# Reading a nanobody interface on a sulfur relay protein

How can one binder satisfy a surface that mixes aromatic rings, exposed backbone and charges of both signs? Covering the oily parts can help, but each polar group buried along the way gives up water and needs a new partner. Here that surface belongs to a bacterial sulfur relay protein of the TusE/DsrC/DsvC family, and the binder is a 115-residue nanobody.

Target sequence: MAVIEYQGVSVAIDDDGYLAEPENWNEDVARAISENEGVGELTGDMMDVINFMRSYYKNYHSFPILNAVCKNVHQPQECVNEEFIDPLSAWKIAGLANPGEEVVSYLKR

Starting nanobody: QVQLQESGGGLVQAGGSLRLSCAVSGISASDYVSYWYRQAPGKQRELVAIIDPDGDTDYADSAKGRFTISRDNTKNTVYLQMDNLKPEDTAVYYCNAQGRRGDYWGQGTQVTVSS

All structures and binding outcomes here are computed estimates, and none has been measured. Numbering runs sequentially along each chain, without an antibody scheme. Mutations always belong to the binder, and each round is compared with the parent, the best design up to that point.

## The binding loops across the aromatic patch

Problem: What does Asp31Ile/Asp56Met/Gly99Ile do to the starting design in round 1?

Solution: The modelled interaction gets weaker. In CDR2, Asp56 rests against target Ile65 and Ala68, whereas methionine keeps only Ala68. The isoleucines in CDR1 and CDR3 merely graze the target, so their added hydrophobic surface probably buys little. Binder Gln98 gains contacts with target His61 and Ser62, yet the starting design remains the parent.

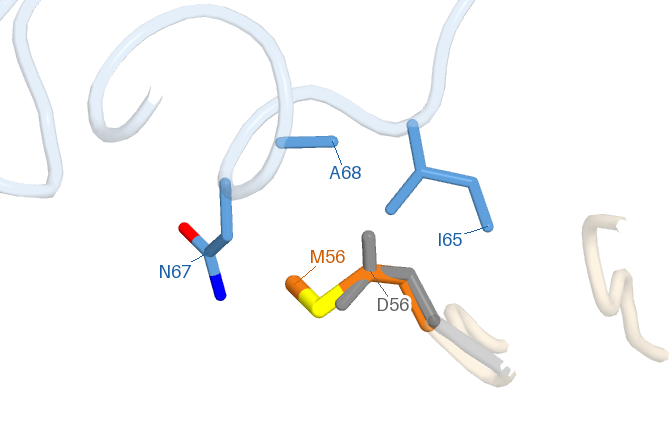
Asp56Met beside target Ile65, Asn67 and Ala68, with the old side chain gray, the new one orange and target residues blue. These views use one predicted model apiece and draw its polar contacts as dashes; a bond that most other predictions lack is treated as absent in the text.

Problem: How does Val33Tyr/Tyr35Trp/Pro53Leu fare in round 2?

Solution: It ranks far lower, with no reliable docked structure. In the parent, Val33 nestles against target Tyr56, Tyr60 and Ser62, Tyr35 meets target Ser62 and Phe63, and Pro53 leans on target Tyr60. Enlarging all three may overcrowd this patch.

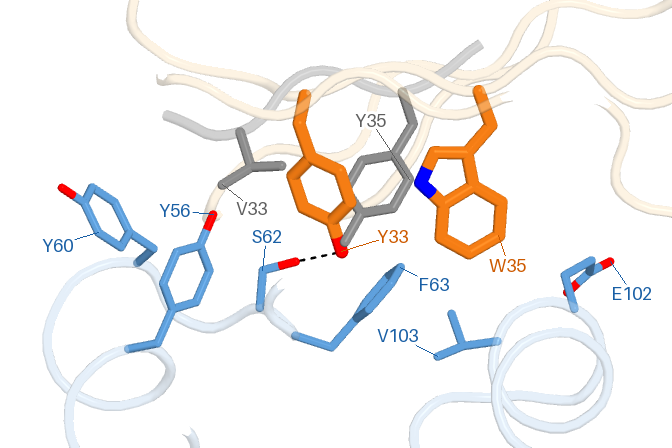
Val33Tyr/Tyr35Trp near target Tyr56, Tyr60, Ser62 and Phe63.

Problem: What follows from Asp52Met/Arg100Phe in round 3?

Solution: Predicted binding is sharply reduced, and the binder's placement becomes uncertain. Asp52 in CDR2 hydrogen-bonds to target Tyr56, while Arg100 in CDR3 bonds to target Lys58, Asn59 and His61, partly through backbone atoms. Neither replacement can reproduce the side-chain bonds, a plausible cost.

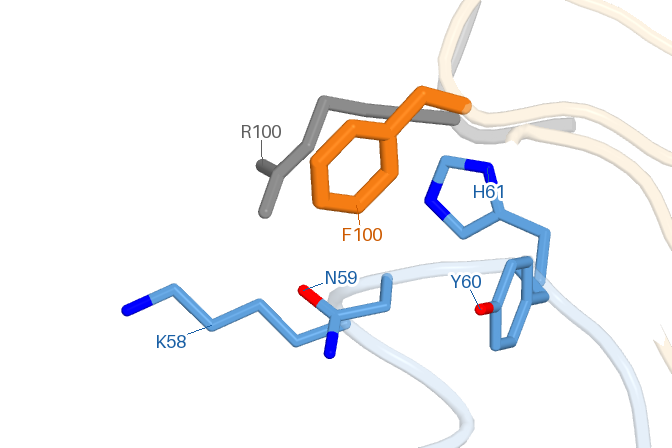
Arg100Phe laid onto the parent's pose, near target Lys58, Asn59, Tyr60 and His61.

Problem: Round 4 tries Val33Thr/Tyr35Glu in CDR1. What happens?

Solution: The variant is far inferior by the score and finds no dependable pose. Threonine puts a hydroxyl where valine meets aromatic rings, and glutamate puts a charge where tyrosine covers target Phe63. Both may be costly to strip of water.

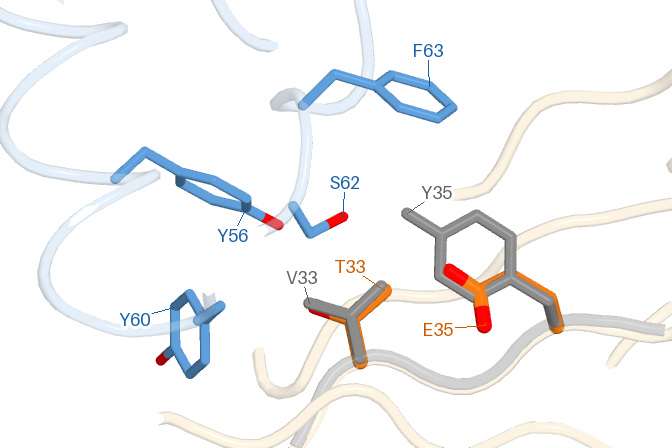
Val33Thr/Tyr35Glu overlaid on the parent's pose, near target Tyr56, Tyr60, Ser62 and Phe63.

Problem: Where does Asp31Met/Ile50Tyr/Thr57Met rank in round 5?

Solution: Far lower, and the model cannot settle on a complex. Asp31 is peripheral, and Thr57 bonds to target Asn67 through its backbone. Ile50, however, fits among target Phe63, Ile65 and Tyr106, so crowding by tyrosine is a reasonable, unproven suspect.

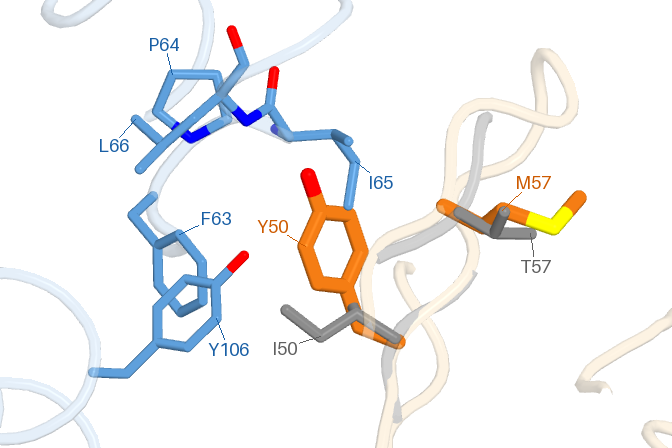
Ile50Tyr/Thr57Met superimposed on the parent's pose, near target Phe63, Ile65 and Tyr106.

Problem: What does the model make of Tyr35His/Asp56Phe/Asp58Phe in round 6?

Solution: It is much less likely to bind, by the model, and has no trustworthy pose. Asp58 in CDR2 hydrogen-bonds to target Tyr106 and forms a salt bridge with target Arg109. Phenylalanine can do neither, though the changes at 35 and 56 prevent assigning blame.

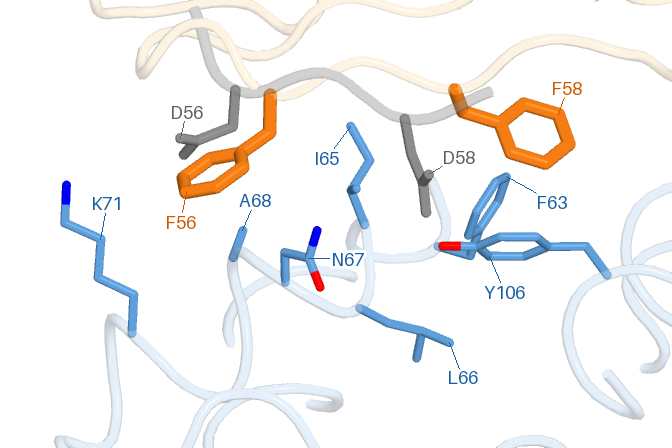
Asp56Phe/Asp58Phe near target Ile65, Ala68, Lys71 and Tyr106.

Problem: And Ser30Glu/Asp56Tyr/Asp58Glu in round 7?

Solution: The modelled interaction gets much weaker, again without a convincing arrangement. Ser30 only skims target Tyr60. Glu58 keeps its charge but adds a carbon, which might misplace the carboxylate, while tyrosine at 56 adds bulk nearby.

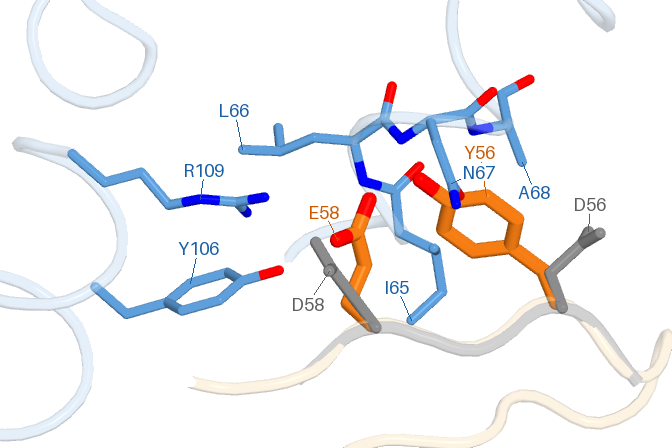
Asp56Tyr/Asp58Glu placed on the parent's pose, near target Ile65, Ala68, Tyr106 and Arg109.

## Around target Ser62 and Phe63

Problem: How does Tyr35Trp/Gln98Leu/Arg100Gly compare in round 8?

Solution: Predicted binding is reduced. Trp35 touches target Phe63 and Val103 but loses the hydrogen bond to target Ser62. Leu98, like the glutamine before it, hardly engages. Gly100 holds just a backbone bond to target Asn59, so the lost arginine contacts may contribute.

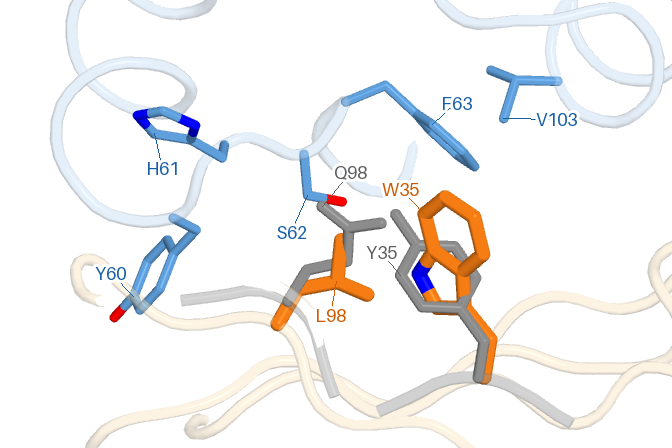
Tyr35Trp/Gln98Leu near target Tyr60, His61, Ser62, Phe63 and Val103.

Problem: What comes of Tyr35His/Tyr59Phe/Arg101Glu in round 9?

Solution: This variant ranks higher and becomes the parent. His35 still lies against target Phe63, and binder Gln98 takes over the bond to target Ser62. Binder Phe59 remains marginal, and binder Glu101 has no stable contact. Elsewhere, binder Asp61 gains a salt bridge to target Arg109, while binder Gln44 loses its bond to target Glu101. The gain may be indirect, and no single mutation can claim it.

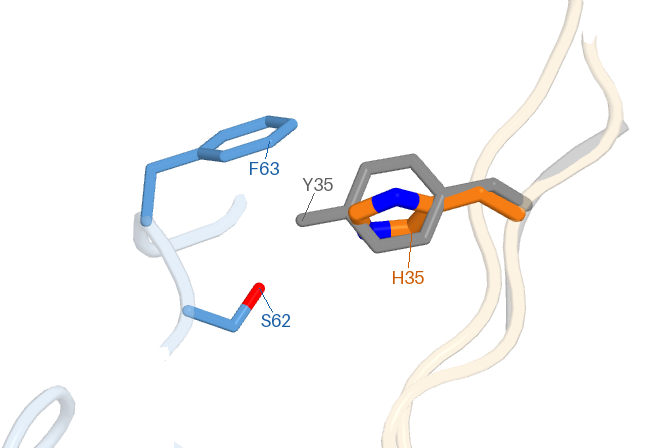
Tyr35His beside target Ser62 and Phe63.

## CDR2 and the neighboring loops

Problem: Round 10 applies Val33Ile/Asp56Ser/Arg100Gly. With what result?

Solution: It is far inferior by the score. In this parent, Asp56 forms a salt bridge with target Lys71. Serine loses that bridge and only brushes target Ile65 and Ala68. Ile33 no longer contacts target Ser62, and binder Asp52 loses its bond to target Tyr56. Gly100 makes a backbone bond to target His61 where arginine was loosely engaged, so the other losses seem likelier causes.

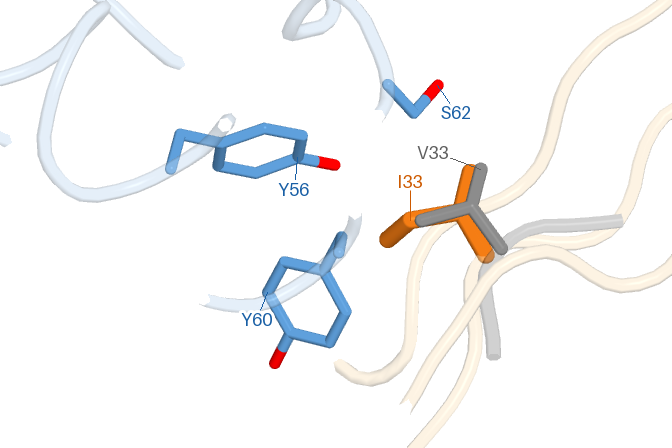
Val33Ile beside target Tyr56, Tyr60 and Ser62.

Problem: What is the effect of Tyr32Phe/Asp56Ser/Asp58Gln in round 11?

Solution: The modelled interaction gets far weaker. Gln58 keeps the bond to target Tyr106 and adds one to the backbone of target Leu66, but Ser56 again forfeits the salt bridge. Phe32 loses a faint contact, while binder His35 and Ile50 slip off target Phe63 and Tyr106 respectively. Removing two negative charges near target Lys71 and Arg109 may outweigh the added bond.

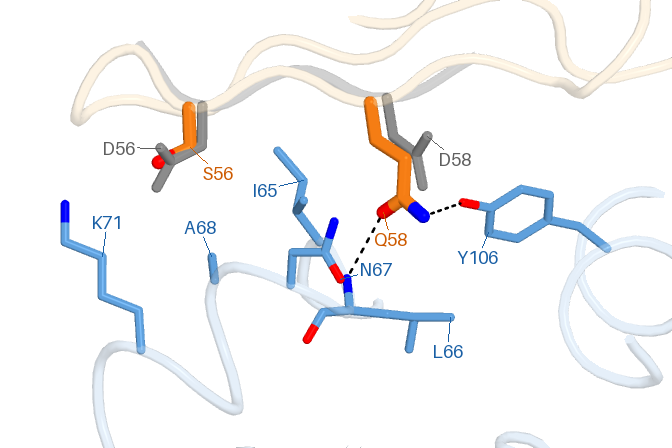
Asp56Ser/Asp58Gln near target Ile65, Leu66, Lys71 and Tyr106.

Problem: How does Thr57Gly/Phe59Tyr/Arg100Tyr perform in round 12?

Solution: By the model, it is less likely to bind. Gly57 loses the backbone bond to target Asn67, perhaps because glycine loosens the loop, and binder Asp52 lets go of target Tyr56. Binder Tyr59 stays marginal. Tyr100 gains a backbone bond to target Asn59, and binder His35 and Gly99 also gain bonds, apparently without compensating.

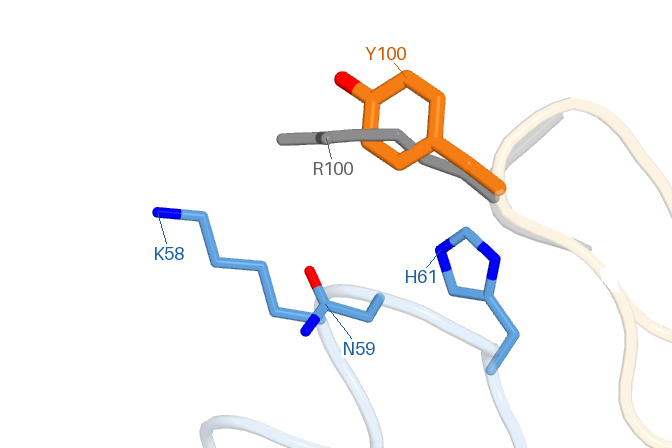
Arg100Tyr near target Lys58, Asn59 and His61.

Problem: Where does Asp31Tyr/Pro53Gly land in round 13?

Solution: It ranks lower. Tyr31 scarcely reaches target Tyr60, and Gly53 gives up proline's packing against that ring. Binder His35, Leu47 and Ile50 all lose contact with target Phe63, suggesting that proline's rigidity helps seat the wider interface.

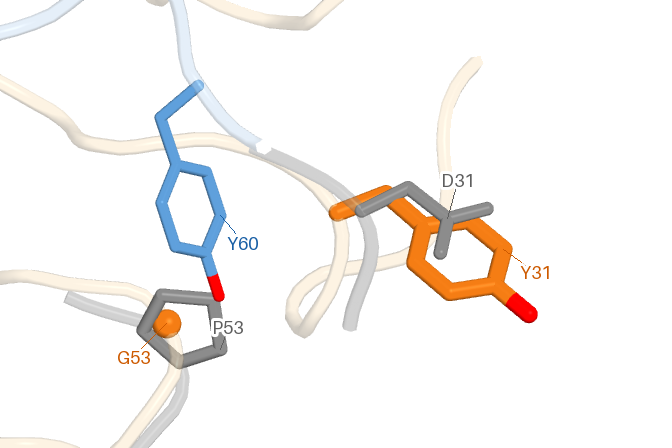
Asp31Tyr/Pro53Gly beside target Tyr60.

Problem: What about Tyr32Ile/Asp52Glu/Gly99Arg in round 14?

Solution: Predicted binding is greatly reduced. Glu52 keeps the bond to target Tyr56 and adds one to the backbone of target Ile65, while Ile32 and Arg99 offer little contact. Meanwhile, binder Val33, Asp56 and Asp61 lose their contacts with target Tyr56, Ala68 and Arg109 respectively. The longer glutamate may gain locally while displacing its neighbors.

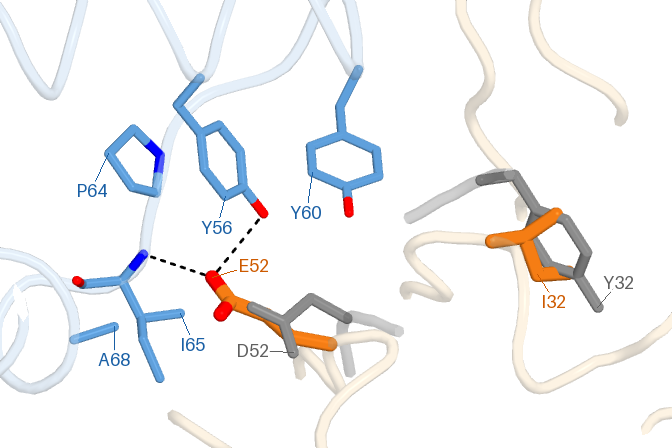
Tyr32Ile/Asp52Glu near target Tyr56, Tyr60 and Ile65.

## CDR3 and the edges of the site

Problem: What does Gln98Thr/Gly99His do in round 15?

Solution: The modelled interaction gets stronger, and both mutations carry forward. Gln98 contacts target Ser62, whereas Thr98 hydrogen-bonds to the backbone of target Tyr60. His99 pairs its own backbone with that same residue, which glycine only grazed. Together they appear to fasten CDR3 to the target's main chain.

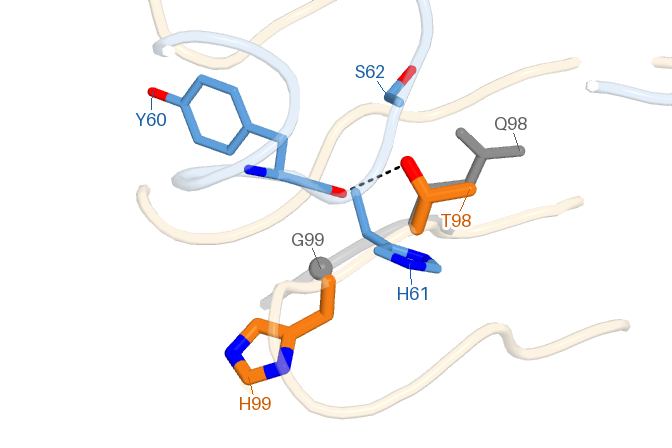
Gln98Thr/Gly99His near target Tyr60, His61 and Ser62.

Problem: How does Ser30Ile/Tyr32Ser/Asp56Trp compare in round 16?

Solution: Predicted binding is essentially unchanged, so the parent stays. Positions 30 and 32 lose only faint contacts. Trp56 trades the salt bridge for packing across target Asn67, Ala68 and Lys71, while binder Asp52 and Thr57 lose their hydrogen bonds. The broad ring and a new backbone bond from binder Arg100 may roughly repay those losses.

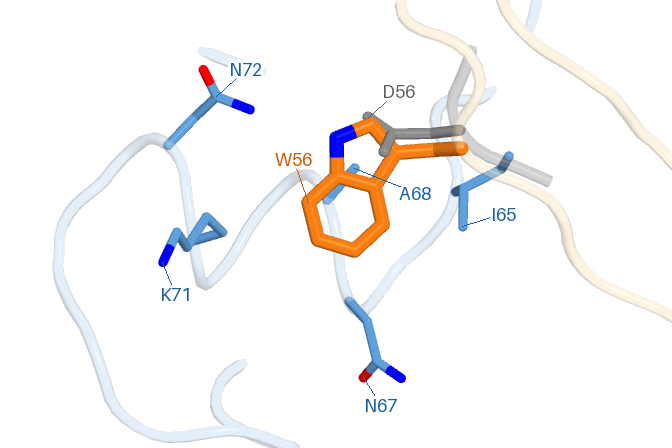
Asp56Trp near target Ile65, Asn67, Ala68 and Lys71.

Problem: Round 17 brings Ser34Val/His99Gly/Gly102Asn. What is the outcome?

Solution: It is superior by the score and becomes the parent. Gly99 retains the backbone bond to target Tyr60, so that bond does not need histidine. Binder Arg100 gains a backbone bond to target Asn59. Neither Val34 nor Asn102 steadily touches the target, so contacts cannot explain any part they play.

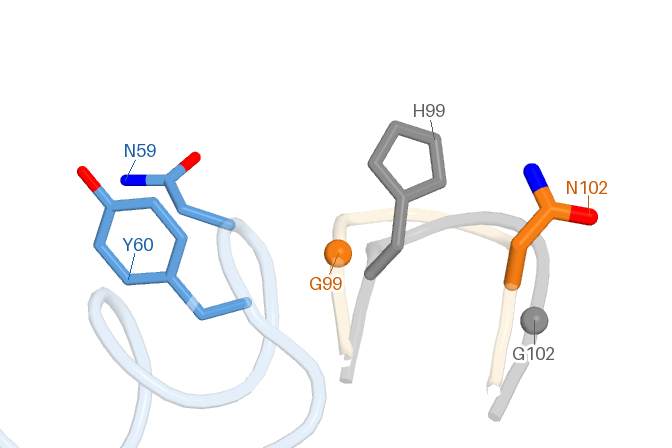
His99Gly/Gly102Asn near target Asn59 and Tyr60.

Problem: What results from Asp52Ala/Arg100Gly in round 18?

Solution: The variant ranks lower and is set aside. Ala52 cannot hydrogen-bond to target Tyr56 and hardly meets target Ile65. Gly100 keeps the backbone pairing with target Asn59 but loses arginine's additional bond and packing there. Either loss could matter.

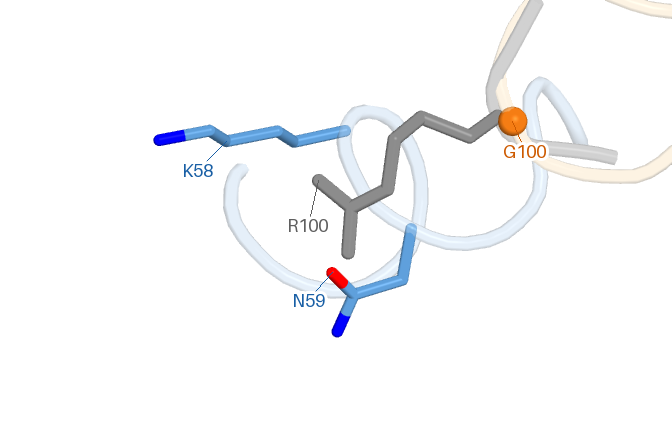
Arg100Gly beside target Lys58 and Asn59.

## What this target wants

The best design comes from round 17 and carries Ser34Val/Tyr35His/Tyr59Phe/Gln98Thr/Arg101Glu/Gly102Asn. It ranks far higher than the start, with a confidently predicted interface.

Final nanobody: QVQLQESGGGLVQAGGSLRLSCAVSGISASDYVVHWYRQAPGKQRELVAIIDPDGDTDFADSAKGRFTISRDNTKNTVYLQMDNLKPEDTAVYYCNATGRENDYWGQGTQVTVSS

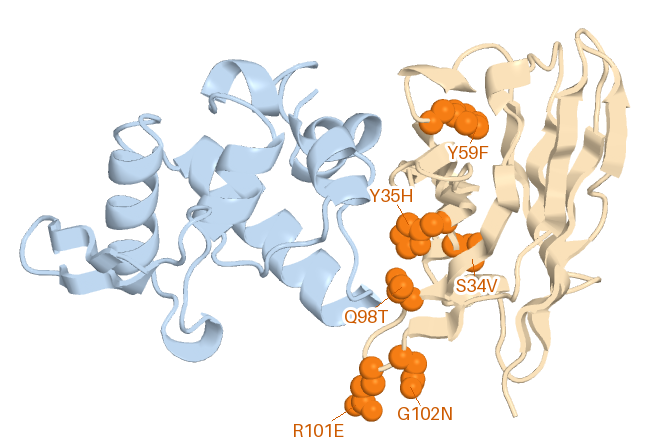
The final complex, with the target pale blue, the binder pale orange and side chains that differ from the start as orange spheres.

Because mutations come in groups, preferences at single positions remain inferences. Against target Tyr56, Tyr60, Phe63, Ile65 and Tyr106, the predictions favor compact nonpolar side chains: binder Val33, Leu47, Ile50 and Pro53. His35 adds a small polar ring that meets both target Phe63 and Ser62.

In CDR2 they favor short acids, with Asp52 bonding to target Tyr56, Asp56 pairing with target Lys71, and Asp58 engaging target Tyr106 and Arg109. Tryptophan at 56 is tolerated in one combination, and Thr57 supplies a backbone bond to target Asn67.

In CDR3 they favor Thr98, Gly99 and Arg100 hydrogen-bonding along target Asn59 and Tyr60, largely to backbone. In the framework, Tyr37, Gln44 and Arg45 meet target Glu101 and Glu102, with the arginine forming a salt bridge.

The predictions argue against combinations that enlarge positions 33 or 50, lengthen or neutralize the acids at 52 and 58, shrink 56 to serine, put glycine at 53 or 57, or replace Arg100. A new contact appears worth little when it unseats the neighboring ones.